# An antibody Fv against an archaeal L7Ae family protein, mutant by mutant

The starting design was an antibody Fv modelled against a ribosomal L7Ae/L30e/S12e/Gadd45 family protein from a Candidatus Woesearchaeota archaeon. All structures and effects on binding described here were predicted by a model, not measured in a laboratory.

Target sequence: MAKPSDESGEIKKLLDAGKLVVGTDRTMKHLKNGSAKKVFLSKNVSQETHADVERYARLGGVDVVHAQLTSDEFGALCRRPFGISVLSVAKE

Starting design: VH: EVQLVESGGGLIQPGGSLRLSCVVSGFTSSLYADSWIRQAPGKGLEWVSVIAHYGSTNYADSVKGRFTISRDSSQNTLYLQMNSLRAEDTAVYYCARFSEYSQAWGQGTLVTVSS VL: DIQMTQSPSPLSASVGDRVTITCQASQDISYNLNWYQQKPGKAPKLLIHDADILQAGVPSRFSGSGSGTDFTFTISSLQPEDIATYYCQQFDGGTLTFGGGTKVEIK

Here is the predicted structure of the unmutated complex.
């Protein structure tokens, strides 16, 4: 049984502080150039996106959280009208 | 192949009503939003309305209270109900469907509001 | 509504010139900005999303930069087929406001 995750509070705090990177493409850019600190994957992230994120995150020692929130819930939390599969935090 | 086809445009008198339709086919993402954007002859793009994946809606101030965006139960047809039409609503109306980084636009339907 | 102020408008340049278009948002919109190209009689085409991410199939001479309130769109070497009107669009906070557009012409 997957361990529950309390990431919604953490994500909301990061969004309110203006520190949350929203979206797959921007997160992948940060992962590839070594500027990502932590990544959140939605519960229903595609297998392809999941594999890409994990590969670059492992190479860079980046913490990856597989969230209990769906892509729809990520979108709603970030006030986007569409679904969001990936969120991240950049290094300061 | 993704296609969006608008229909329902035409000539209408001020104060009239018109309902635009947009039929969507081939869009592969399930987590999309839909929007109407208009362009008056010789002018720039003006956002009109959006309907989110979850069904929440928003409108430009210029149309708030007069226009209503909706979808049918299949989510394959997007609508714009336009009431209390004014001359300044004259434009080509585009529909668009978009997700995180995928977009498709229709080719537009002309609405002319003239006495 | 968030206002988007786009400049210059219009713009004339020669083939091969570096072209720069700017957009300023009335409030902080983070990276939540798209750039579109529109040719006469056509629907707009998305070139750049999220301020600086190039759409697949878009030539590399197109680029974007900026965050917060100030954004820049650049054509590194203007080509004849780049004659069009360019728009920024914000997508922050539940509205999707466009800039006024920049018509790019070859002189």
């Amino acid at each position: 049984m997957a361990k529950p995750s309390d990431e919604s509070g953490e994500i909301k705090k990061l969004l309110d502080a203006g520190k949350l990177v929203v979206g797959t493409d921007r997160t992948m850019k940060h992962l590839k150039n070594g500027s990502a600190k932590k990544v959140f994957l939605s519960k229903n992230v595609s297998q392809e996106t999941h594999a890409d994120v994990e590969r670059y995150a492992r190479l860079g020692g980046v913490d990856v959280v597989h969230a209990q929130l769906t892509s729809d819930e990520f979108g709603a939390l970030c006030r986007r009208p569409f679904g969001i599969s990936v969120l991240s935090v950049a290094k300061e | 192949e993704v296609q969006l086809v608008e229909s329902g445009g035409g000539l209408i008198q001020p104060g009239g009503s018109l309902r635009l339709s947009c039929v969507v086919s081939g869009f592969t993402s399930s987590l999309y939003a839909d929007s109407w954007i208009r362009q008056a002859p010789g002018k720039g793009l003006e956002w009109v309305s959006v309907i989110a994946h979850y069904g929440s809606t928003n409108y430009a101030d210029s149309v708030k209270g007069r226009f209503t965006i909706s979808r049918d139960s299949s989510q394959n047809t997007l609508y714009l109900q336009m009431n209390s039409l004014r001359a300044e609503d004259t434009a080509v109306y585009y529909c668009a469907r978009f997700s995180e980084y995928s977009q498709a636009w229709g080719q537009g339907t002309l609405v002319t509001v003239s006495s | 509504d968030i206002q988007m102020t786009q400049s210059p408008s219009p713009l004339s340049a020669s083939v091969g010139d570096r072209v720069t278009i700017t957009c300023q948002a009335s409030q902080d919109i983070s990276y939540n900005l798209n750039w579109y190209q529109q040719k006469p009689g056509k629907a707009p085409k998305l070139l750049i999303h999220d301020a600086d991410i190039l759409q697949a199939g878009v030539p590399s001479r197109f680029s974007g930069s900026g965050s917060g309130t100030d954004f820049t769109f650049t054509i590194s070497s203007l080509q004849p087929e780049d004659i069009a009107t360019y728009y920024c669009q914000q997508f922050d906070g539940g509205t999707l406001t466009f800039g006024g557009g920049t018509k790019v012409e070859i002189k």

Numbering is sequential along each chain and follows no antibody scheme. Binder residues are marked VH or VL, and all others belong to the target.

VH sat over the target's Pro81–Phe82–Gly83 loop. VH Ala33, VH Val50, VH Ala52 and VH Phe98 surrounded the proline, while VH Leu31 and VH His53 made backbone hydrogen bonds with the loop. VH Tyr54 lay against the helix carrying Asp72, and VH Glu100 reached Thr24. VL covered Asp25 and Arg26 on another helix and also met Arg80.

## 1. VH 53 and VL 91

The first mutant changed VH histidine 53 to serine and VL phenylalanine 91 to methionine. The pair was predicted to stabilize the complex, and the mutant became the running best.

In CDR-H2, serine kept histidine's hydrogen bond to Asp72 and its backbone pairing with Pro81, and added bonds to the backbone of Pro81 and Gly83. A short hydroxyl side chain can plausibly approach a loop more closely than a ring can. In CDR-L3, methionine rested on Pro81 and Phe82, whereas phenylalanine had touched Arg80. Either replacement could have supplied the gain.

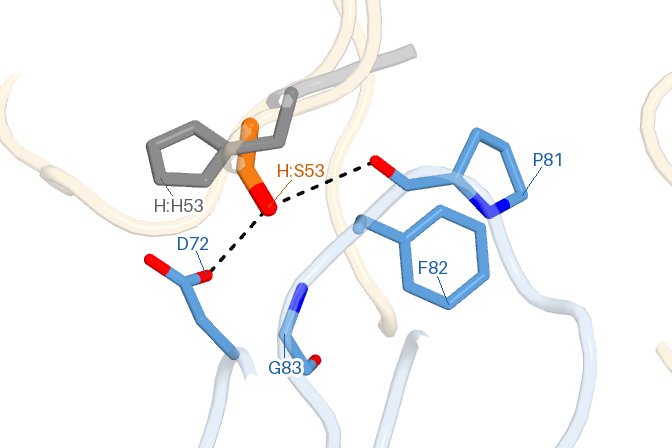
VH histidine 53 to serine, with the old side chain gray, the new one orange, and target Asp72, Pro81, Phe82 and Gly83 blue. Each close-up shows one of several predicted models, with close polar atoms joined by dashes; only those that persist from model to model count as bonds in the text.

## 2. VH 99, VL 32 and VL 91

Next came VH serine 99 to threonine, VL asparagine 32 to serine and VL methionine 91 to glutamate. The predicted effect was positive, and all three were carried forward.

VL Ser32 hydrogen-bonded to Arg80, which the asparagine had only leaned against in the running best. VL Glu91 stayed on Phe82 but left Pro81, and VH Thr99 grazed Phe82 as serine had. Elsewhere, VL Asp50 gained a salt bridge with Arg26, while VH Glu100 lost a bond to Thr24. Better polar pairing with the target's arginines may explain the improvement.

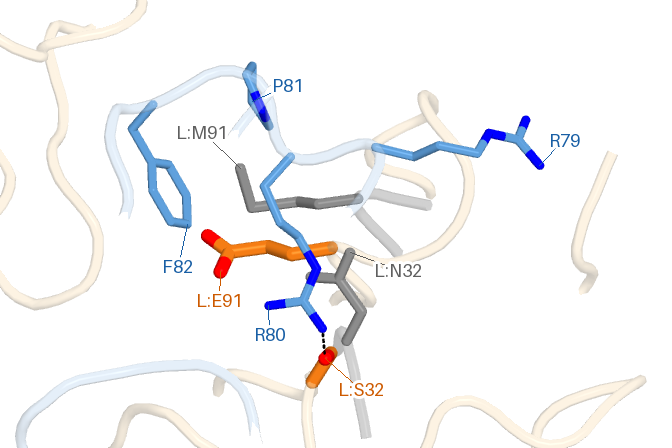
VL methionine 91 to glutamate and VL asparagine 32 to serine, beside target Arg79, Arg80, Pro81 and Phe82.

## 3. VH 53, VH 101 and VL 50

This mutant combined VH serine 53 to threonine, VH tyrosine 101 to aspartate and VL aspartate 50 to asparagine. By the model, it was less likely to bind than the running best, and it was dropped.

Threonine lost the hydrogen bond to Asp72, and neutral VL Asn50 gave up the salt bridge with Arg26. VH Asp101 gained bonds to the target backbone, but placed a negative charge beside Asp25, which tyrosine had only brushed. The new hydrogen bonds apparently did not make up for poorer charge matching.

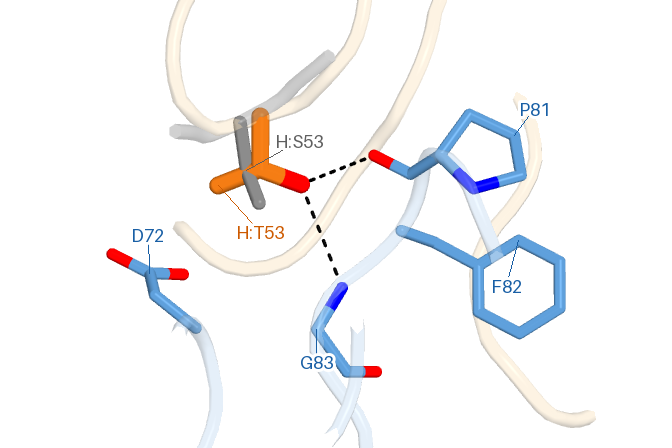
VH serine 53 to threonine, with target Asp72, Pro81, Phe82 and Gly83.

## 4. VH 53, VH 99 and VL 94

Two reversions, VH serine 53 to histidine and VH threonine 99 to serine, came with VL glycine 94 to alanine. Together they were predicted to destabilize the complex and were not kept.

Histidine still bonded to Asp72 but lacked serine's additional bond to the Pro81 backbone. VL Ala94 lost glycine's faint touch on Arg79, and little changed at VH 99. This agreed with the first mutant in suggesting serine at VH 53, although neither isolated that position.

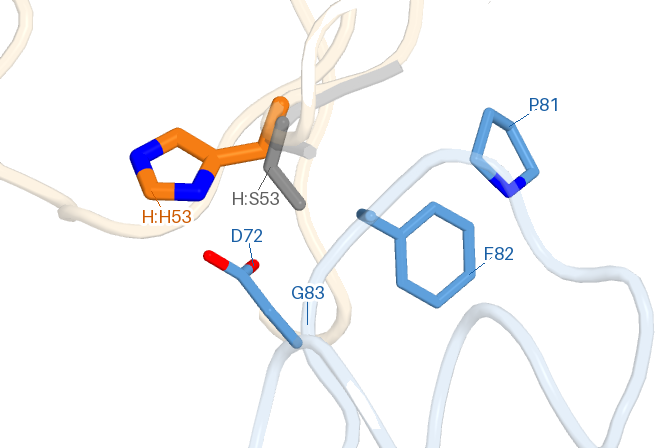
VH serine 53 to histidine, near target Asp72 and Pro81 to Gly83.

## 5. VH 100, VL 49 and VL 50

The replacements were VH glutamate 100 to isoleucine, VL histidine 49 to serine and VL aspartate 50 to proline. Their predicted effect was strongly negative, so the running best stood.

The model could not place this mutant reliably, leaving its contacts unknown. The old residues had bonded to the Thr24 backbone, Asp25 and Arg26, respectively. Isoleucine and proline side chains cannot make such bonds, so the mutant probably lost much of its hold on that polar helix.

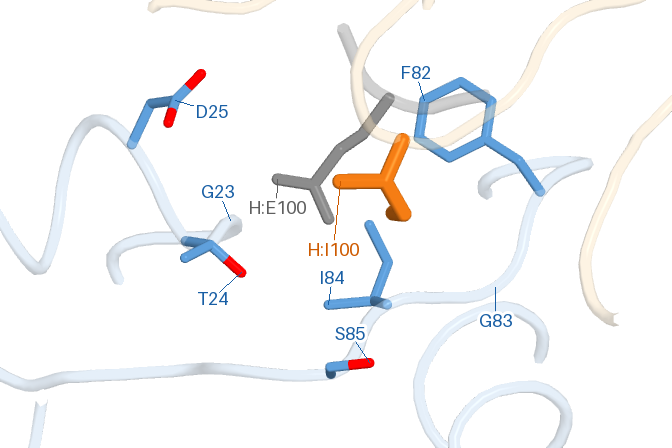
VH glutamate 100 to isoleucine, laid onto the earlier design's pose, with target Gly23 to Asp25 and Phe82 to Ser85.

## 6. VH 31, VH 53 and VH 98

Here the changes were VH leucine 31 to phenylalanine, VH serine 53 to arginine and VH phenylalanine 98 to serine. The model made this mutant less likely to bind, and it was set aside.

VH Phe31 extended leucine's contacts to Asn44. VH Arg53 formed a salt bridge with Asp72 but lost the bonds to the Pro81 backbone. Removing the VH Phe98 ring took away hydrophobic cover from Pro81 and Phe82. The looser fit around the loop seems to have outweighed the new charge pair.

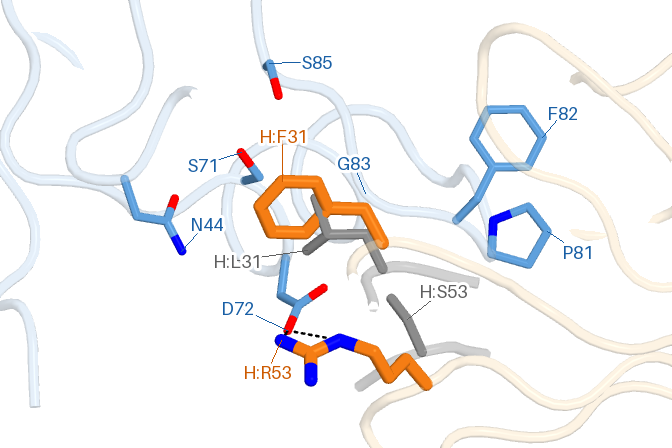
VH leucine 31 to phenylalanine and VH serine 53 to arginine, among target Asn44, Ser71, Asp72, Pro81 and Gly83.

## 7. VH 33, VL 94 and VL 96

VH alanine 33 to leucine was tried with VL glycine 94 to aspartate and VL leucine 96 to isoleucine. The set was predicted to destabilize the complex greatly and was discarded.

No dependable arrangement emerged, so new contacts could not explain the result. In the running best, VH Ala33 had sat directly against Pro81, while the two VL positions made little or no contact. Crowding by the larger leucine is one possibility, and losing a flexible glycine from CDR-L3 is another.

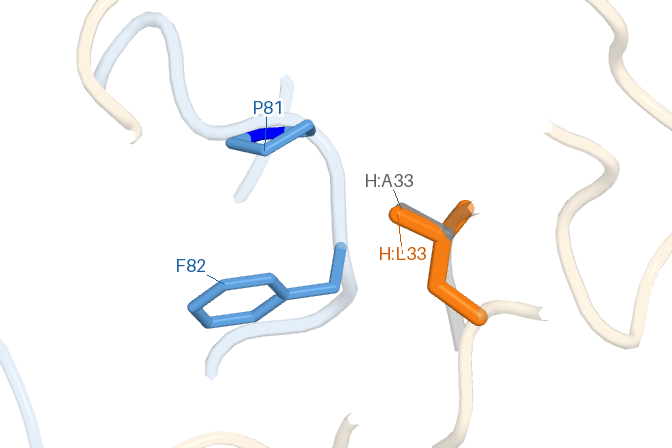
VH alanine 33 to leucine, beside target Pro81 and Phe82.

## 8. VH 31 and VL 91

This mutant changed VH leucine 31 to asparagine and VL glutamate 91 to tyrosine. The predicted effect was roughly neutral, and the running best stayed in place.

Asparagine traded leucine's packing against Ser71 and Gly83 for hydrogen bonds to Ser71 and Asp72, while keeping the backbone bond with Gly83. Tyrosine touched Arg80 as well as Phe82. Both positions appeared tolerant of different chemistry, unless opposing effects cancelled.

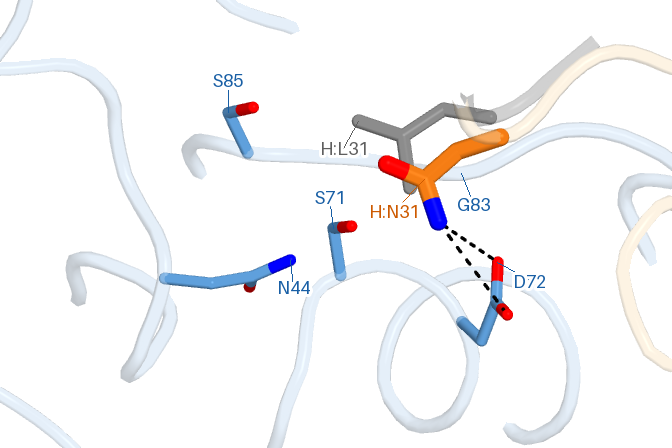
VH leucine 31 to asparagine, with target Asn44, Ser71, Asp72, Gly83 and Ser85.

## 9. VH 53 and VH 54

Neighbours in CDR-H2 changed together: VH serine 53 to glutamate and VH tyrosine 54 to asparagine. Binding was less likely, by the model, and neither replacement was retained.

Glutamate lost serine's hydrogen bonds, and its charge may have been unwelcome near Asp72. The tyrosine had spread across Asp72, Gly75, Ala76 and Pro81 and bonded to the Arg80 backbone. Asparagine scarcely reached Asp72, presumably being too short to span helix and loop.

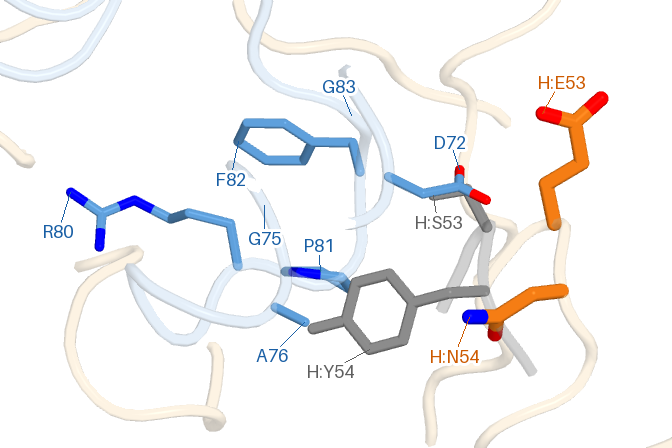
VH tyrosine 54 to asparagine and VH serine 53 to glutamate, facing target Asp72, Gly75, Ala76, Arg80 and Pro81.

## 10. VH 33 and VL 91

VH alanine 33 to tyrosine was paired with VL glutamate 91 to aspartate. A large negative effect was predicted, leaving the running best unchanged.

Locally, both looked attractive. Tyrosine touched Phe82 as well as Pro81, and aspartate exchanged contact with Phe82 for a salt bridge and backbone bond with Arg80. However, the backbone pairings of VH Leu31 with Gly83 and VH Ser53 with Pro81 disappeared. The bulky ring probably pushed the loop out of position, which shows why contacts beyond the replaced residue need checking.

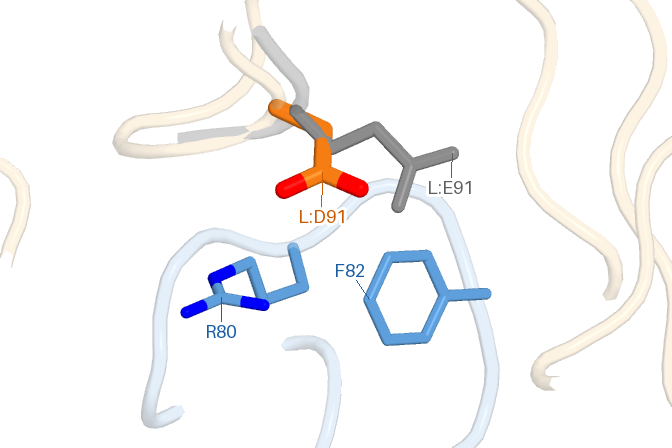
VL glutamate 91 to aspartate, near target Arg80 and Phe82.

## 11. VH 53, VH 54 and VL 32

The next mutant carried VH serine 53 to asparagine, VH tyrosine 54 to serine and VL serine 32 to arginine. It was far less likely to bind, by the model, and was dropped.

VH Asn53 kept the backbone pairing with Pro81 but lost the Asp72 hydrogen bond, and VH Ser54 lost almost all of tyrosine's contact. VL Arg32 replaced a hydrogen bond to Arg80 with a positive charge close to Arg79 and Arg80. Nearby VL aspartates gained salt bridges with those arginines, but the lost ring and the repulsion likely counted for more.

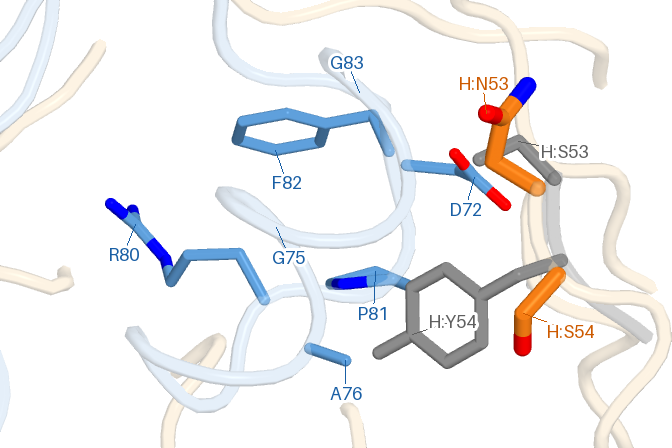
VH serine 53 to asparagine and VH tyrosine 54 to serine, with target Asp72, Gly75, Ala76 and Arg80 to Gly83.

## 12. VL 31, VL 50 and VL 53

These replacements were VL tyrosine 31 to leucine, VL aspartate 50 to tyrosine and VL isoleucine 53 to leucine. They were predicted to destabilize the complex and went no further.

Each new side chain touched Arg26, and VL Tyr50 also bonded to the Val22 backbone. Yet the salt bridge between VL Asp50 and Arg26 was gone, as in mutant 3. Added packing may be a poor substitute for an opposite charge beside this arginine.

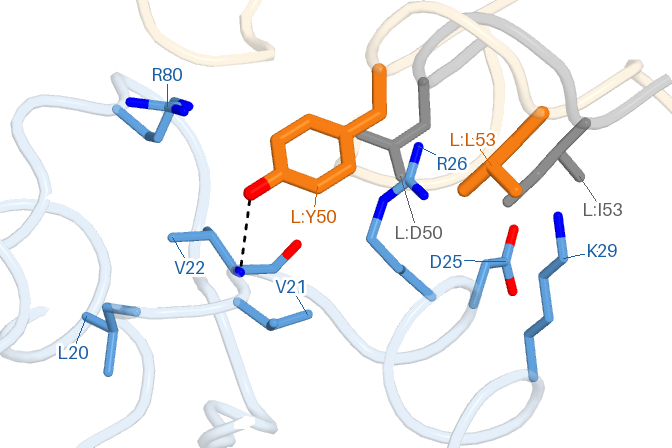
VL aspartate 50 to tyrosine and VL isoleucine 53 to leucine, beside target Val22, Asp25, Arg26 and Lys29.

## 13. VH 30, VH 31 and VL 53

This mutant changed VH serine 30 to arginine, VH leucine 31 to aspartate and VL isoleucine 53 to phenylalanine. The predicted effect was positive, and it became the running best.

The long arginine reached Asn44 and bonded to its backbone, where serine had made no lasting contact. VH Asp31 kept the Gly83 backbone pairing and hydrogen-bonded to Ser71, although it lay near the like charge of Asp72. VL Phe53 extended contact from Asp25 to Arg26 and Lys29, whose long side chains can lie against a ring. The gain plausibly came from widening the interface at its edges.

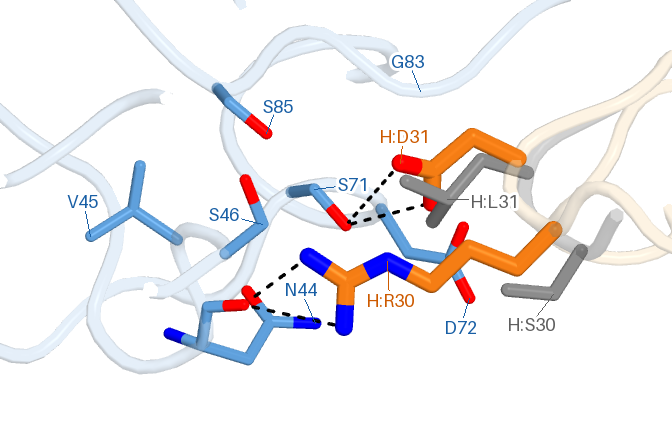
VH leucine 31 to aspartate and VH serine 30 to arginine, with target Asn44, Ser71, Asp72 and Gly83.

## 14. VH 30 and VL 53

Two positions reverted, VH arginine 30 to serine and VL phenylalanine 53 to isoleucine. The model found binding less likely, so arginine and phenylalanine stayed.

The reverted residues lost contact with Asn44 and Lys29, respectively. Because VH Asp31 remained, the comparison indicated that at least one of the two larger side chains helped, without revealing which.

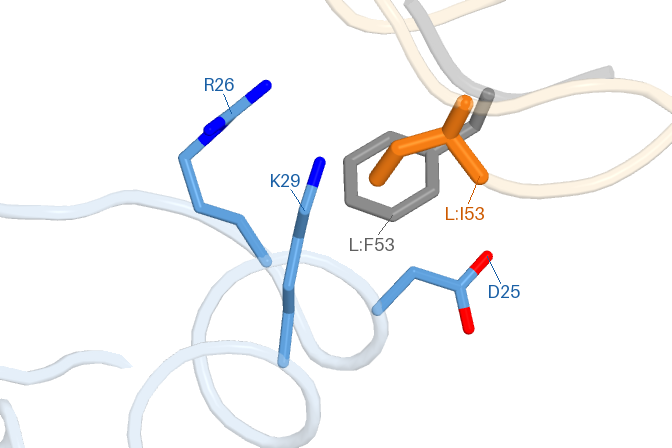
VL phenylalanine 53 to isoleucine, against target Asp25, Arg26 and Lys29.

## 15. VH 33 and VH 53

VH alanine 33 to valine came with VH serine 53 to tyrosine. They were predicted to destabilize the complex severely and were not kept.

Valine added contact with Phe82, but tyrosine found no stable partner, forfeiting serine's bonds to Asp72, Pro81 and Gly83. VH Arg30 also lost its bond to Asn44. There was probably too little room around the loop for the added bulk.

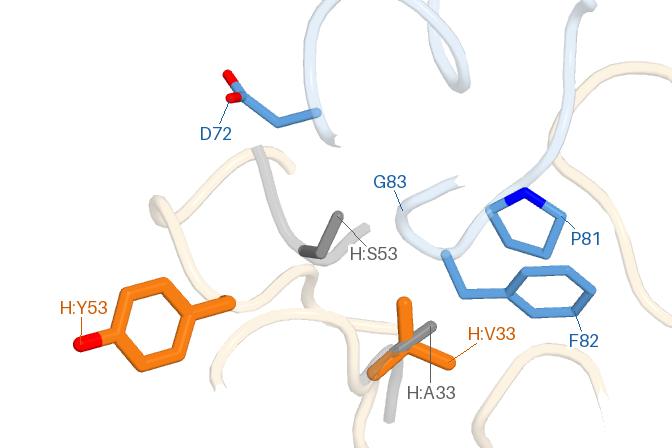
VH serine 53 to tyrosine and VH alanine 33 to valine, near target Asp72, Pro81, Phe82 and Gly83.

## 16. VH 33, VH 101 and VL 51

This mutant combined VH alanine 33 to tyrosine, VH tyrosine 101 to glycine and VL alanine 51 to serine. Its predicted effect was strongly negative, and the running best held.

Glycine lost only a glancing contact with Asp25, and VL Ser51 brushed Arg26 as alanine had. As in mutant 10, VH Tyr33 touched Pro81 and Phe82 while the backbone pairings with Pro81 and Gly83 vanished. The same loss with different accompanying replacements strengthened the case for crowding at VH 33.

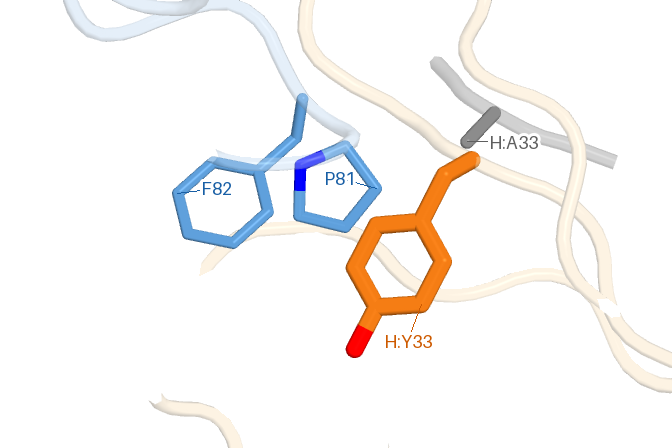
VH alanine 33 to tyrosine, with target Pro81 and Phe82.

## The resulting design

Mutant 13 was the overall best. By the model, it was far more likely to bind than the starting design, and its interface was predicted with confidence. It carried VH Arg30, VH Asp31, VH Ser53, VH Thr99, VL Ser32, VL Phe53 and VL Glu91.

Final design: VH: EVQLVESGGGLIQPGGSLRLSCVVSGFTSRDYADSWIRQAPGKGLEWVSVIASYGSTNYADSVKGRFTISRDSSQNTLYLQMNSLRAEDTAVYYCARFTEYSQAWGQGTLVTVSS VL: DIQMTQSPSPLSASVGDRVTITCQASQDISYSLNWYQQKPGKAPKLLIHDADFLQAGVPSRFSGSGSGTDFTFTISSLQPEDIATYYCQQEDGGTLTFGGGTKVEIK

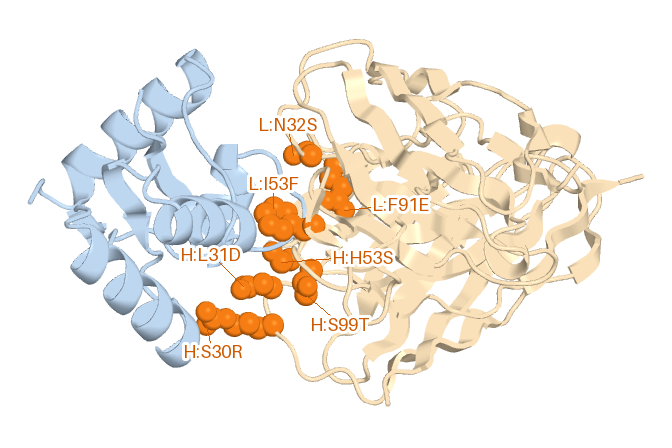
The whole final complex, with the target pale blue, the binder pale orange and side chains that differ from the start as orange spheres.

## What this target wants from a binder

Since replacements always came in groups, preferences at single positions are inferences. Above all, the predictions favored a close fit around the target's Pro81–Gly83 loop, with backbone hydrogen bonds from VH 31 and VH 53. That fit went with a tiny alanine at VH 33, a small hydrogen-bonding serine at VH 53, and aromatic rings at VH 54 and VH 98.

Around this core, they favored polar partners: VH Glu100 for the Thr24 backbone, VL His49 for Asp25, acidic VL Asp50 for Arg26, and VL Ser32 with nearby acidic residues for Arg80. At the edges, a long arginine at VH 30 and an aromatic ring at VL 53 were favored as a pair. VH 31 and VL 91 accepted more variety.

The predictions argued against enlarging VH 33 or VH 53, removing the core rings, neutralizing VL 50, or adding negative charge beside Asp25 or positive charge beside Arg79 and Arg80. Extra side-chain contacts were not predicted to repay the loss of backbone pairing with the loop.